# Side-chain swaps in a minibinder for the Bkd operon transcriptional regulator

The target is the Bkd operon transcriptional regulator from Pseudomonadota.

Target sequence: MLTDPDTFDRRIIAELQRDGRMSIAELSTRVGLSTSPCWRRVRLLEESGVIRGYTALVDPAALGLGLDVFVAASLDLHRAAAFEDAVRQCPEVLECYAMTGEQDYLMHIAAADIAAFDRFLRETLIHLPGVQNIKSSFALKAVKGNGAAPPA

Starting binder sequence: MSKENREFLTMMNILVREFRQAKAAGDLEQMADLRQIARDEIAYFAKADPAFVESHRERFLRQFQ

In silico complex, binder last:
Amino acid sequence: MLTDPDTFDRRIIAELQRDGRMSIAELSTRVGLSTSPCWRRVRLLEESGVIRGYTALVDPAALGLGLDVFVAASLDLHRAAAFEDAVRQCPEVLECYAMTGEQDYLMHIAAADIAAFDRFLRETLIHLPGVQNIKSSFALKAVKGNGAAPPA
Amino acid sequence: MSKENREFLTMMNILVREFRQAKAAGDLEQMADLRQIARDEIAYFAKADPAFVESHRERFLRQFQ
Repeated sequence: MLTDPDTFDRRIIAELQRDGRMSIAELSTRVGLSTSPCWRRVRLLEESGVIRGYTALVDPAALGLGLDVFVAASLDLHRAAAFEDAVRQCPEVLECYAMTGEQDYLMHIAAADIAAFDRFLRETLIHLPGVQNIKSSFALKAVKGNGAAPPA
Repeated sequence: MSKENREFLTMMNILVREFRQAKAAGDLEQMADLRQIARDEIAYFAKADPAFVESHRERFLRQFQ
């Protein structure tokens, strides 16, 4: 038997993950709270950082971004901090993770098409600090995901 | 100060900020909802420390005009 002391908090999170624009009135009804305790729980989740924020989920194709590329990079790790800083400045890079294994980083890059990715590769990606090798893998289709965030 | 009293002040300050935003947007329904939430929060926190909450009650309620 598992006791979850924040069952209402879990319901609130689930509802807001489906519709972050839901009013407190609608949310409270769905989770079985009156409006004041529901409002308080949402604000506490925000204040604690459990809810980090609210954003729109955007179809990248509607913005002309038809290509997703996953790039694994190996680095001179003495330059990793500079690499990470530079990546944070690249709106084309939607996600970047430090990885275990033979490659040091994995980047998810959105581009309009192969020509646009090739330009980004040649003009930016290979010049990022410390990059020694890259391996690009092109996504054929999205099967599951939370949707793509728009560029900053 | 107790954990409950700190939380009370935090919640009331957030409510005031939200009310000011609703007022700037002309959202009369949200303003009314926030006034009711403020009254309910005052009643809720007063259960733990009625004197502390009462000492702040009028100062906060004035800000929902």

All structures and binding effects described here are computed predictions, not measurements.

## 1. D40Q

The starting binder is our current lead, and its D40, on helix 2, rests against the target's S36. Rank D40Q against it: which binds more strongly?

The lead is predicted to bind far more strongly. The variant has no reliable placement on the target, so contacts cannot explain the loss. Perhaps a short, negatively charged side chain suits this spot better than a longer, neutral one.

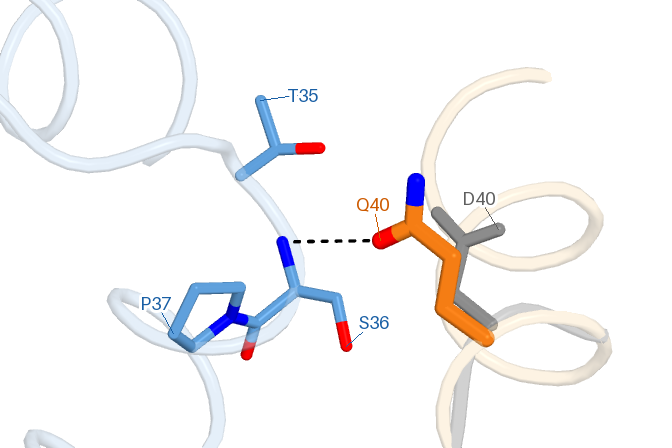
D40Q beside target T35, S36 and P37, with the old side chain gray, the new one orange and the target's residues blue. Each close-up shows one of several predicted models, with close polar atoms joined by dashes; some don't hold up in repeat predictions, and the text doesn't count them.

## 2. E18Q

On binder helix 1, E18 lies against target W39, hydrogen-bonds to it, and forms a salt bridge with target R43. Is the E18Q design a stronger binder than the current lead, or a weaker one?

A much weaker one, by prediction, with no convincing bound structure. Glutamine keeps nearly the shape of glutamate but drops the charge, which suggests that the salt bridge matters.

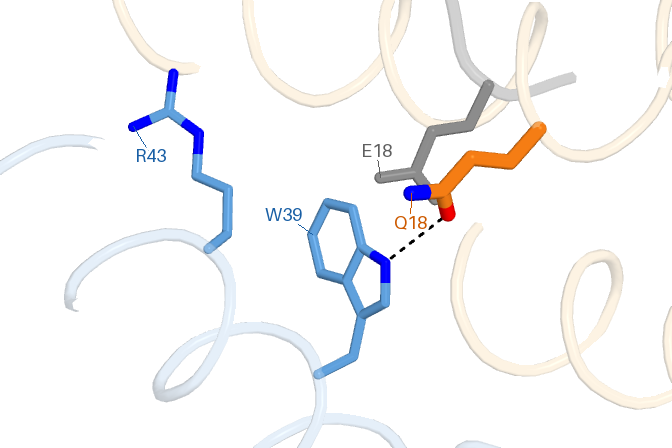
E18Q with target W39 and R43.

## 3. E7K/I37V

Binder E7, on helix 1, touches target L44, while binder I37, on helix 2, meets target S36 and W39. What does E7K/I37V do to affinity?

It reduces predicted affinity, and the starting binder remains the lead. The variant's position on the target is uncertain. Either the reversed charge or the shortened hydrophobic side chain could be responsible, and this design cannot separate them.

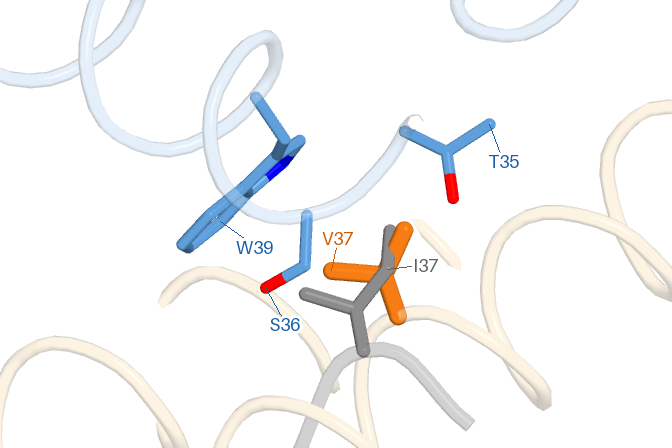
I37V with target T35, S36 and W39.

## 4. L15A

L15, on binder helix 1, leans on target W39. Should we expect L15A to leave binding intact, or change it?

The prediction is a large change for the better, and this design becomes the current lead. A15 still touches W39 with only a methyl group. A plausible reading is that leucine crowds the bulky tryptophan, whereas alanine lets it settle against the helix. More hydrophobic surface helps only where there is room for it.

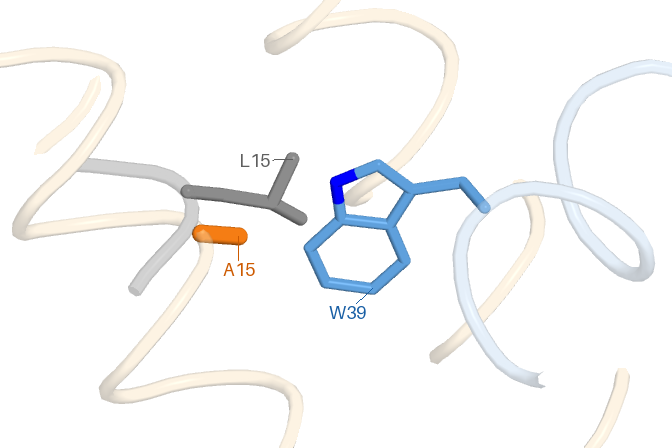
L15A next to target W39.

## 5. F45Y

The ring of F45, on binder helix 2, lies against target R40. Which holds the target more tightly, F45Y or the current lead?

Neither; their modelled binding is about equal, so F45 stays. Tyrosine keeps the contact with R40, while the hydrogen bond to target S36 passes from binder E41 to binder D40. The ring probably does the useful work, with little added by the hydroxyl.

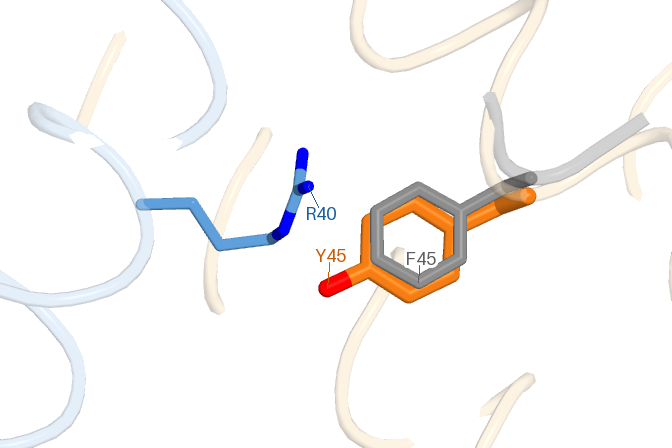
F45Y next to target R40.

## 6. E18Y

In the current lead, binder E18 still pairs with target R43 and both touches and hydrogen-bonds to target W39. Does E18Y make a stronger binder or a weaker one?

A far weaker one, as computed. Y18 lies against R43 and hydrogen-bonds to it, but gives up the salt bridge and its hold on W39. Binder L34 now meets W39, while binder E41 leaves it and binder I37 loses target T35. A neutral ring seems a poor substitute for a carboxylate that engages tryptophan and arginine together.

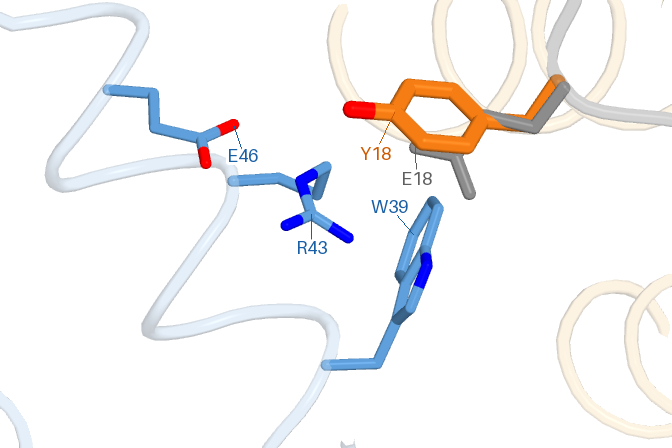
E18Y with target W39, R43 and E46.

## 7. E18H/D40K

Binder E18 links target W39 and R43, and binder D40 sits against target S36. What happens to affinity with E18H/D40K?

Predicted affinity falls steeply, and no dependable complex emerges. The swaps remove acids and add a positive charge near the target's R40 and R43, so an electrostatic penalty is plausible. We cannot say how much belongs to each swap.

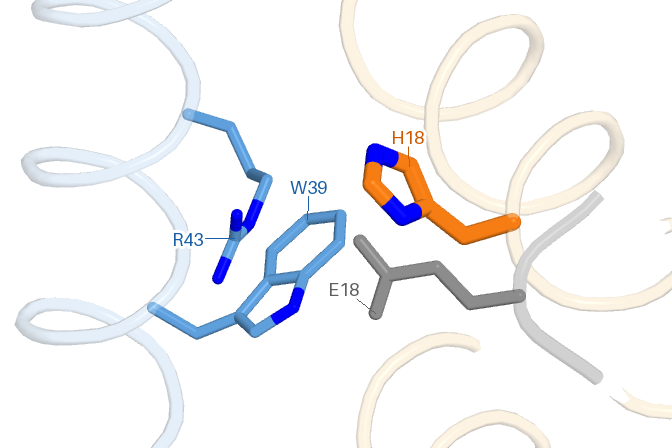
E18H with target W39 and R43.

## 8. A15L/F45N

Binder A15 touches target W39, and binder F45 rests on target R40. Would binding come through A15L/F45N unchanged?

No, it is predicted to become much worse, and the binding geometry is unresolved. Restoring leucine undoes the favorable swap of design 4 and might be enough to explain this. Trading an aromatic ring for a small amide may cost something too, but that swap is not tested alone.

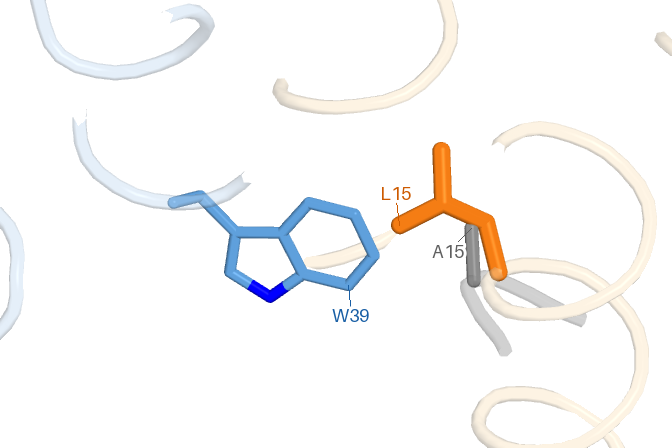
A15L next to target W39.

## 9. M11L/D33M

M11, on binder helix 1, reaches target W39, R40, R43 and L44. D33, on binder helix 2, has no consistent partner on the target. Set M11L/D33M beside the current lead: which binds more strongly?

The variant is predicted to, and it becomes the lead, carrying both swaps along with A15. L11 keeps W39, R40 and L44 but lets go of R43, and M33 gains a contact with target T35. Binder D40 takes over the hydrogen bond to target S36 from binder E41, which also leaves W39. The gain could come from leucine's fit, methionine's reach, or both.

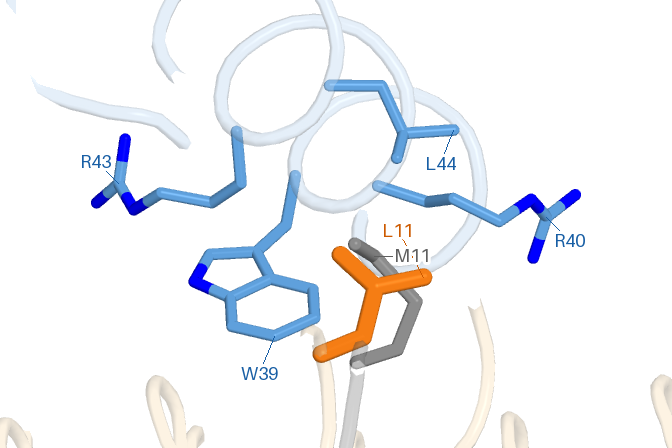
M11L among target W39, R40, R43 and L44.

## 10. Y44W

Y44, on binder helix 2, lies against target R40. Which better describes Y44W, stronger than the current lead or weaker?

Neither; it is expected to bind about equally, and Y44 stays. Tryptophan meets the same arginine. Both side chains offer a flat aromatic face, and the larger one apparently finds nothing more to hold.

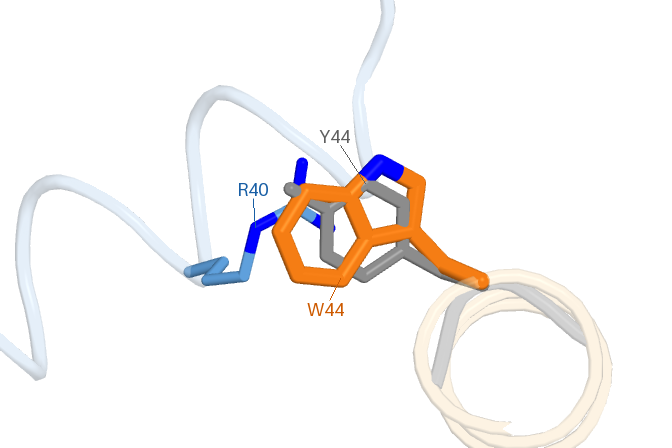
Y44W next to target R40.

## 11. I37S

In the current lead, I37 on helix 2 fits against target T35, S36 and W39. How does I37S affect affinity?

It sharply reduces computed affinity, leaving no trustworthy bound arrangement. Small, polar serine probably cannot fill the space that isoleucine occupies beside the tryptophan. The loss in design 3, which includes valine here, fits that idea without proving it.

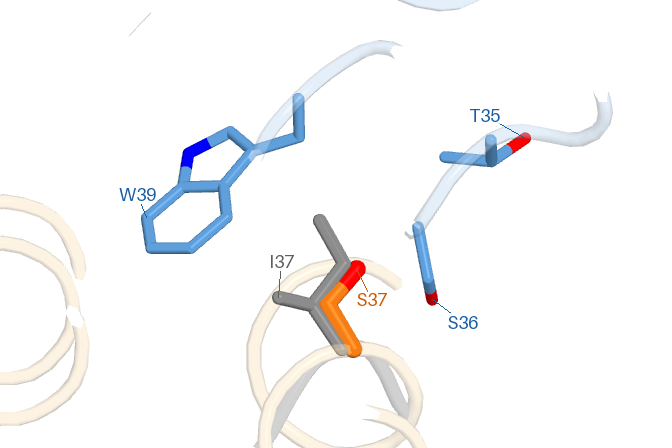
I37S, overlaid on the lead's pose, with target T35, S36 and W39.

## 12. E18S/E41M

Binder E18 engages target W39 and R43, while E41, on binder helix 2, lies against target R40 and forms a salt bridge with it. Should E18S/E41M preserve binding or alter it?

It alters predicted binding for the worse. S18 makes no lasting contact, and M41 turns from R40 to W39. Binder L34 also meets W39, and binder I37 loses target T35. Losing the salt bridges is the likely cost. The new hydrophobic contacts may explain why the drop is milder than with the other E18 swaps.

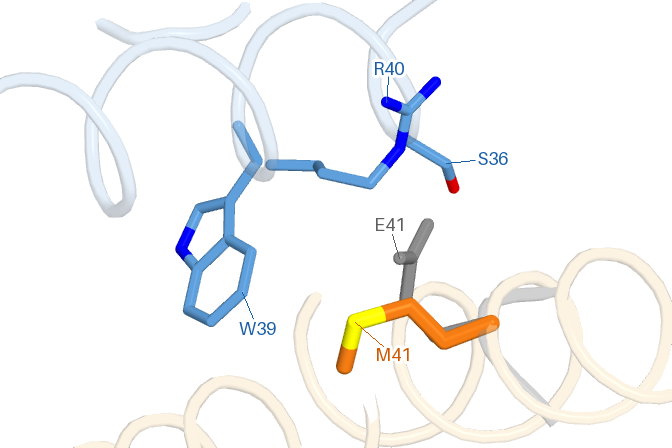
E41M with target S36, W39 and R40.

## 13. L11Q

Binder L11 nestles among target W39, R40 and L44. Between L11Q and the current lead, which is the stronger binder?

The lead, by a wide predicted margin, and the variant cannot be placed with confidence. Methionine and leucine both fit this site, and both are nonpolar. Glutamine would probably bury an amide without good hydrogen-bond partners to replace the water it gives up.

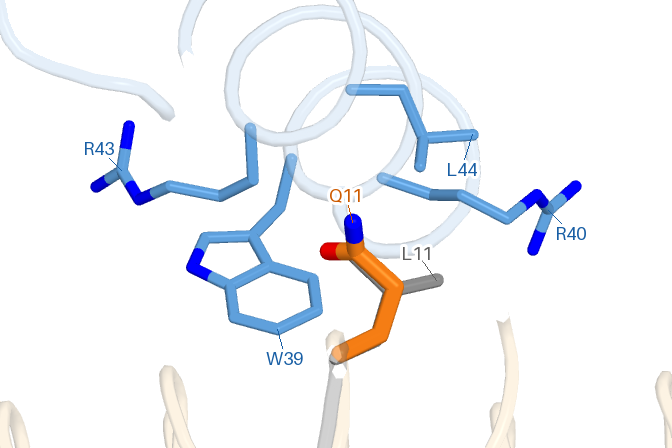
L11Q, overlaid on the lead's pose, with target W39, R40, R43 and L44.

## 14. E7D

Near the start of helix 1, binder E7 touches target L44. Would you call the E7D design stronger or weaker than the current lead?

Neither, since their predicted binding is about the same, and E7 is retained. The shorter aspartate still reaches L44. Length seems to matter little here when the negative charge is kept.

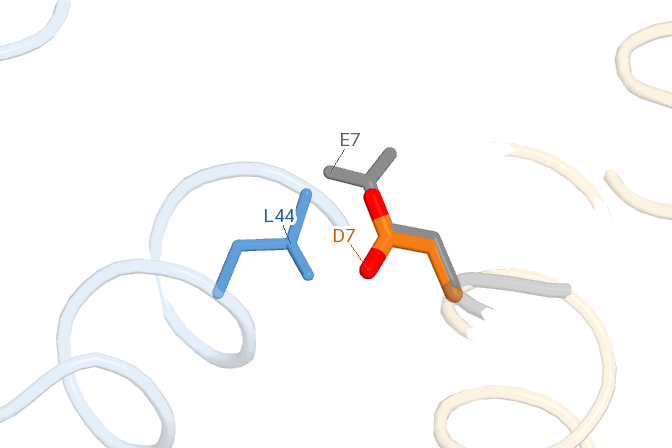
E7D next to target L44.

## 15. I14E

I14, on binder helix 1, contacts target W39, R43 and E47. What does I14E do to affinity?

It lowers modelled affinity greatly, and no clear binding mode remains. Glutamate might look like a partner for R43, but it takes hydrophobic surface away from W39 and brings a negative charge near E47. Those costs probably outweigh any attraction to the arginine.

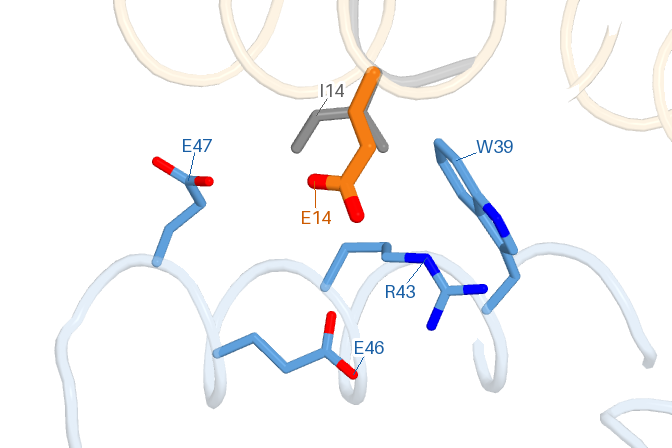
I14E, overlaid on the lead's pose, with target W39, R43, E46 and E47.

## 16. Q36M

Q36, on binder helix 2, only grazes target S36. Do you expect Q36M to change binding, or leave it intact?

Predicted binding is left essentially intact, and the swap is not carried forward. Binder M36 does settle against target T35. That contact may be too exposed to add much, so a new contact need not mean a better design.

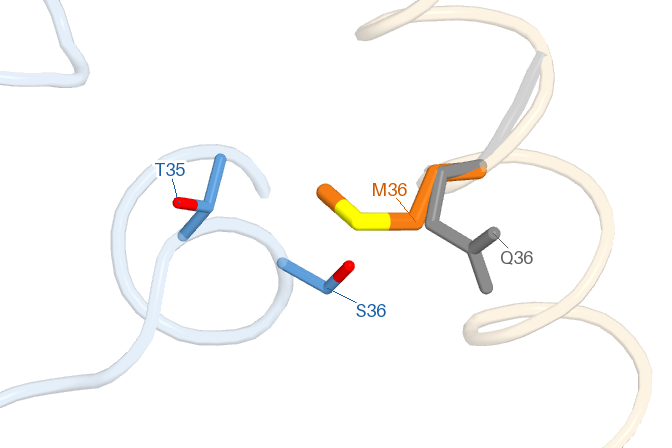
Q36M with target T35 and S36.

## 17. L11F/A15M

Binder L11 touches target W39, R40 and L44, and one helical turn away, binder A15 also meets W39. How does L11F/A15M rank against the current lead?

The lead is predicted to bind far more strongly, and the variant finds no well-defined position. Both swaps add bulk around the same tryptophan, so crowding is a reasonable guess. It agrees with the preference for alanine over leucine at position 15, though neither swap can be blamed alone.

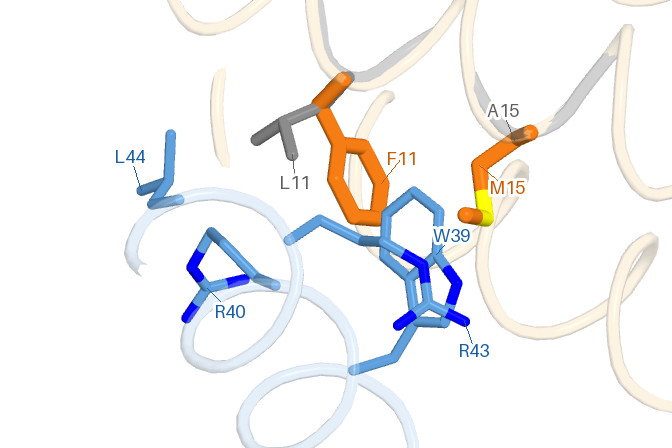
L11F/A15M, overlaid on the lead's pose, with target W39, R40, R43 and L44.

## 18. L34A/E41D

On binder helix 2, L34 just brushes target W39, and E41 rests against target R40 in a salt bridge. Is L34A/E41D a stronger binder than the current lead, or a weaker one?

A much weaker one, the prediction says. Neither A34 nor D41 keeps a regular contact with the target, the binder shifts, and its I37 loses target T35. Aspartate may be too short to reach R40, and alanine may weaken the packing between the binder's helices. Their separate effects are unknown.

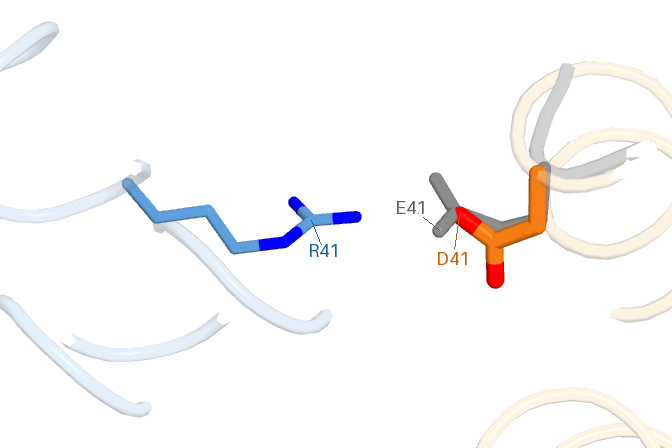
Binder swap E41D near target R41, with the lead overlaid on the variant's pose.

## 19. L34I/Y44F

Binder L34 sits at the fringe of target W39, and binder Y44 leans on target R40. What effect does L34I/Y44F have on affinity?

It leaves computed affinity about where it was, so the lead is unchanged. I34 still only skims W39, and F44 keeps R40. Binder E41 regains W39 and takes back the hydrogen bond to target S36 from binder D40. Both swaps preserve size and character, and the tyrosine hydroxyl appears dispensable.

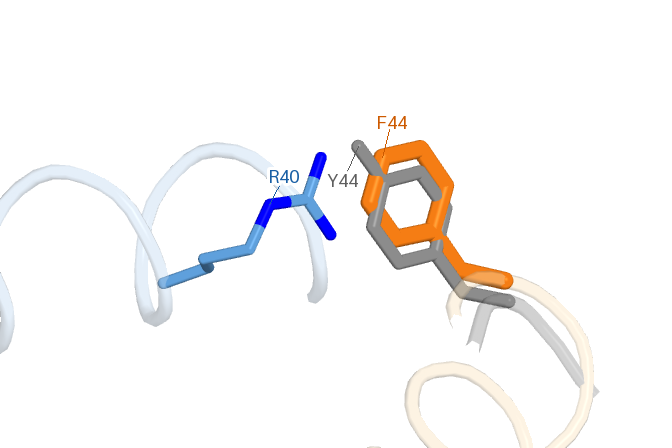
Y44F next to target R40.

## What this target wants from a binder

The best design overall is design 9, which differs from the start by M11L/L15A/D33M. It is predicted to bind far better than the starting binder, with a confidently modelled interface.

Final sequence: MSKENREFLTLMNIAVREFRQAKAAGDLEQMAMLRQIARDEIAYFAKADPAFVESHRERFLRQFQ

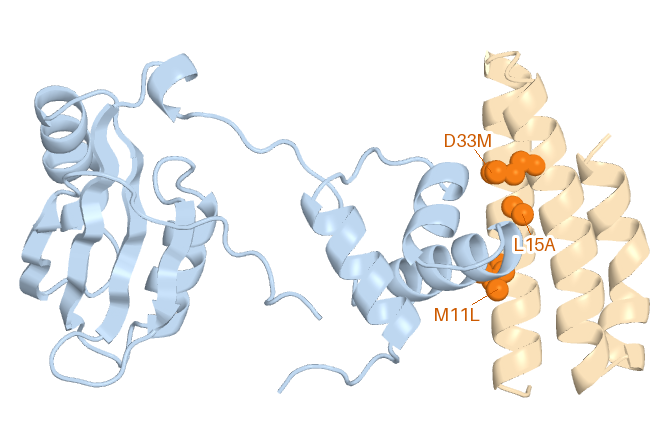
The whole final complex, with the target pale blue, the binder pale orange and the side chains of M11L/L15A/D33M as orange spheres.

The predictions favor a close hydrophobic fit around target W39, supplied by binder L11, I14 and I37, with a small alanine at position 15. They also favor glutamates that reach the target's arginines. Binder E18, which engages target R43 and W39, has the clearest support. Binder E41 pairs with target R40, though it is only ever changed alongside another residue.

On helix 2, the predictions prefer aspartate to glutamine at binder position 40, beside target S36. Binder positions 44 and 45 present aromatic rings to target R40, and the rings tried serve about equally. Binder M33 extends the interface to target T35, but its benefit cannot be separated from that of L11. At the margins, the binder tolerates E7D, L34I and Q36M.

The predictions argue against polar side chains at binder positions 11, 14 and 37, added bulk around position 15, and removing or shortening the glutamates that face the target's arginines.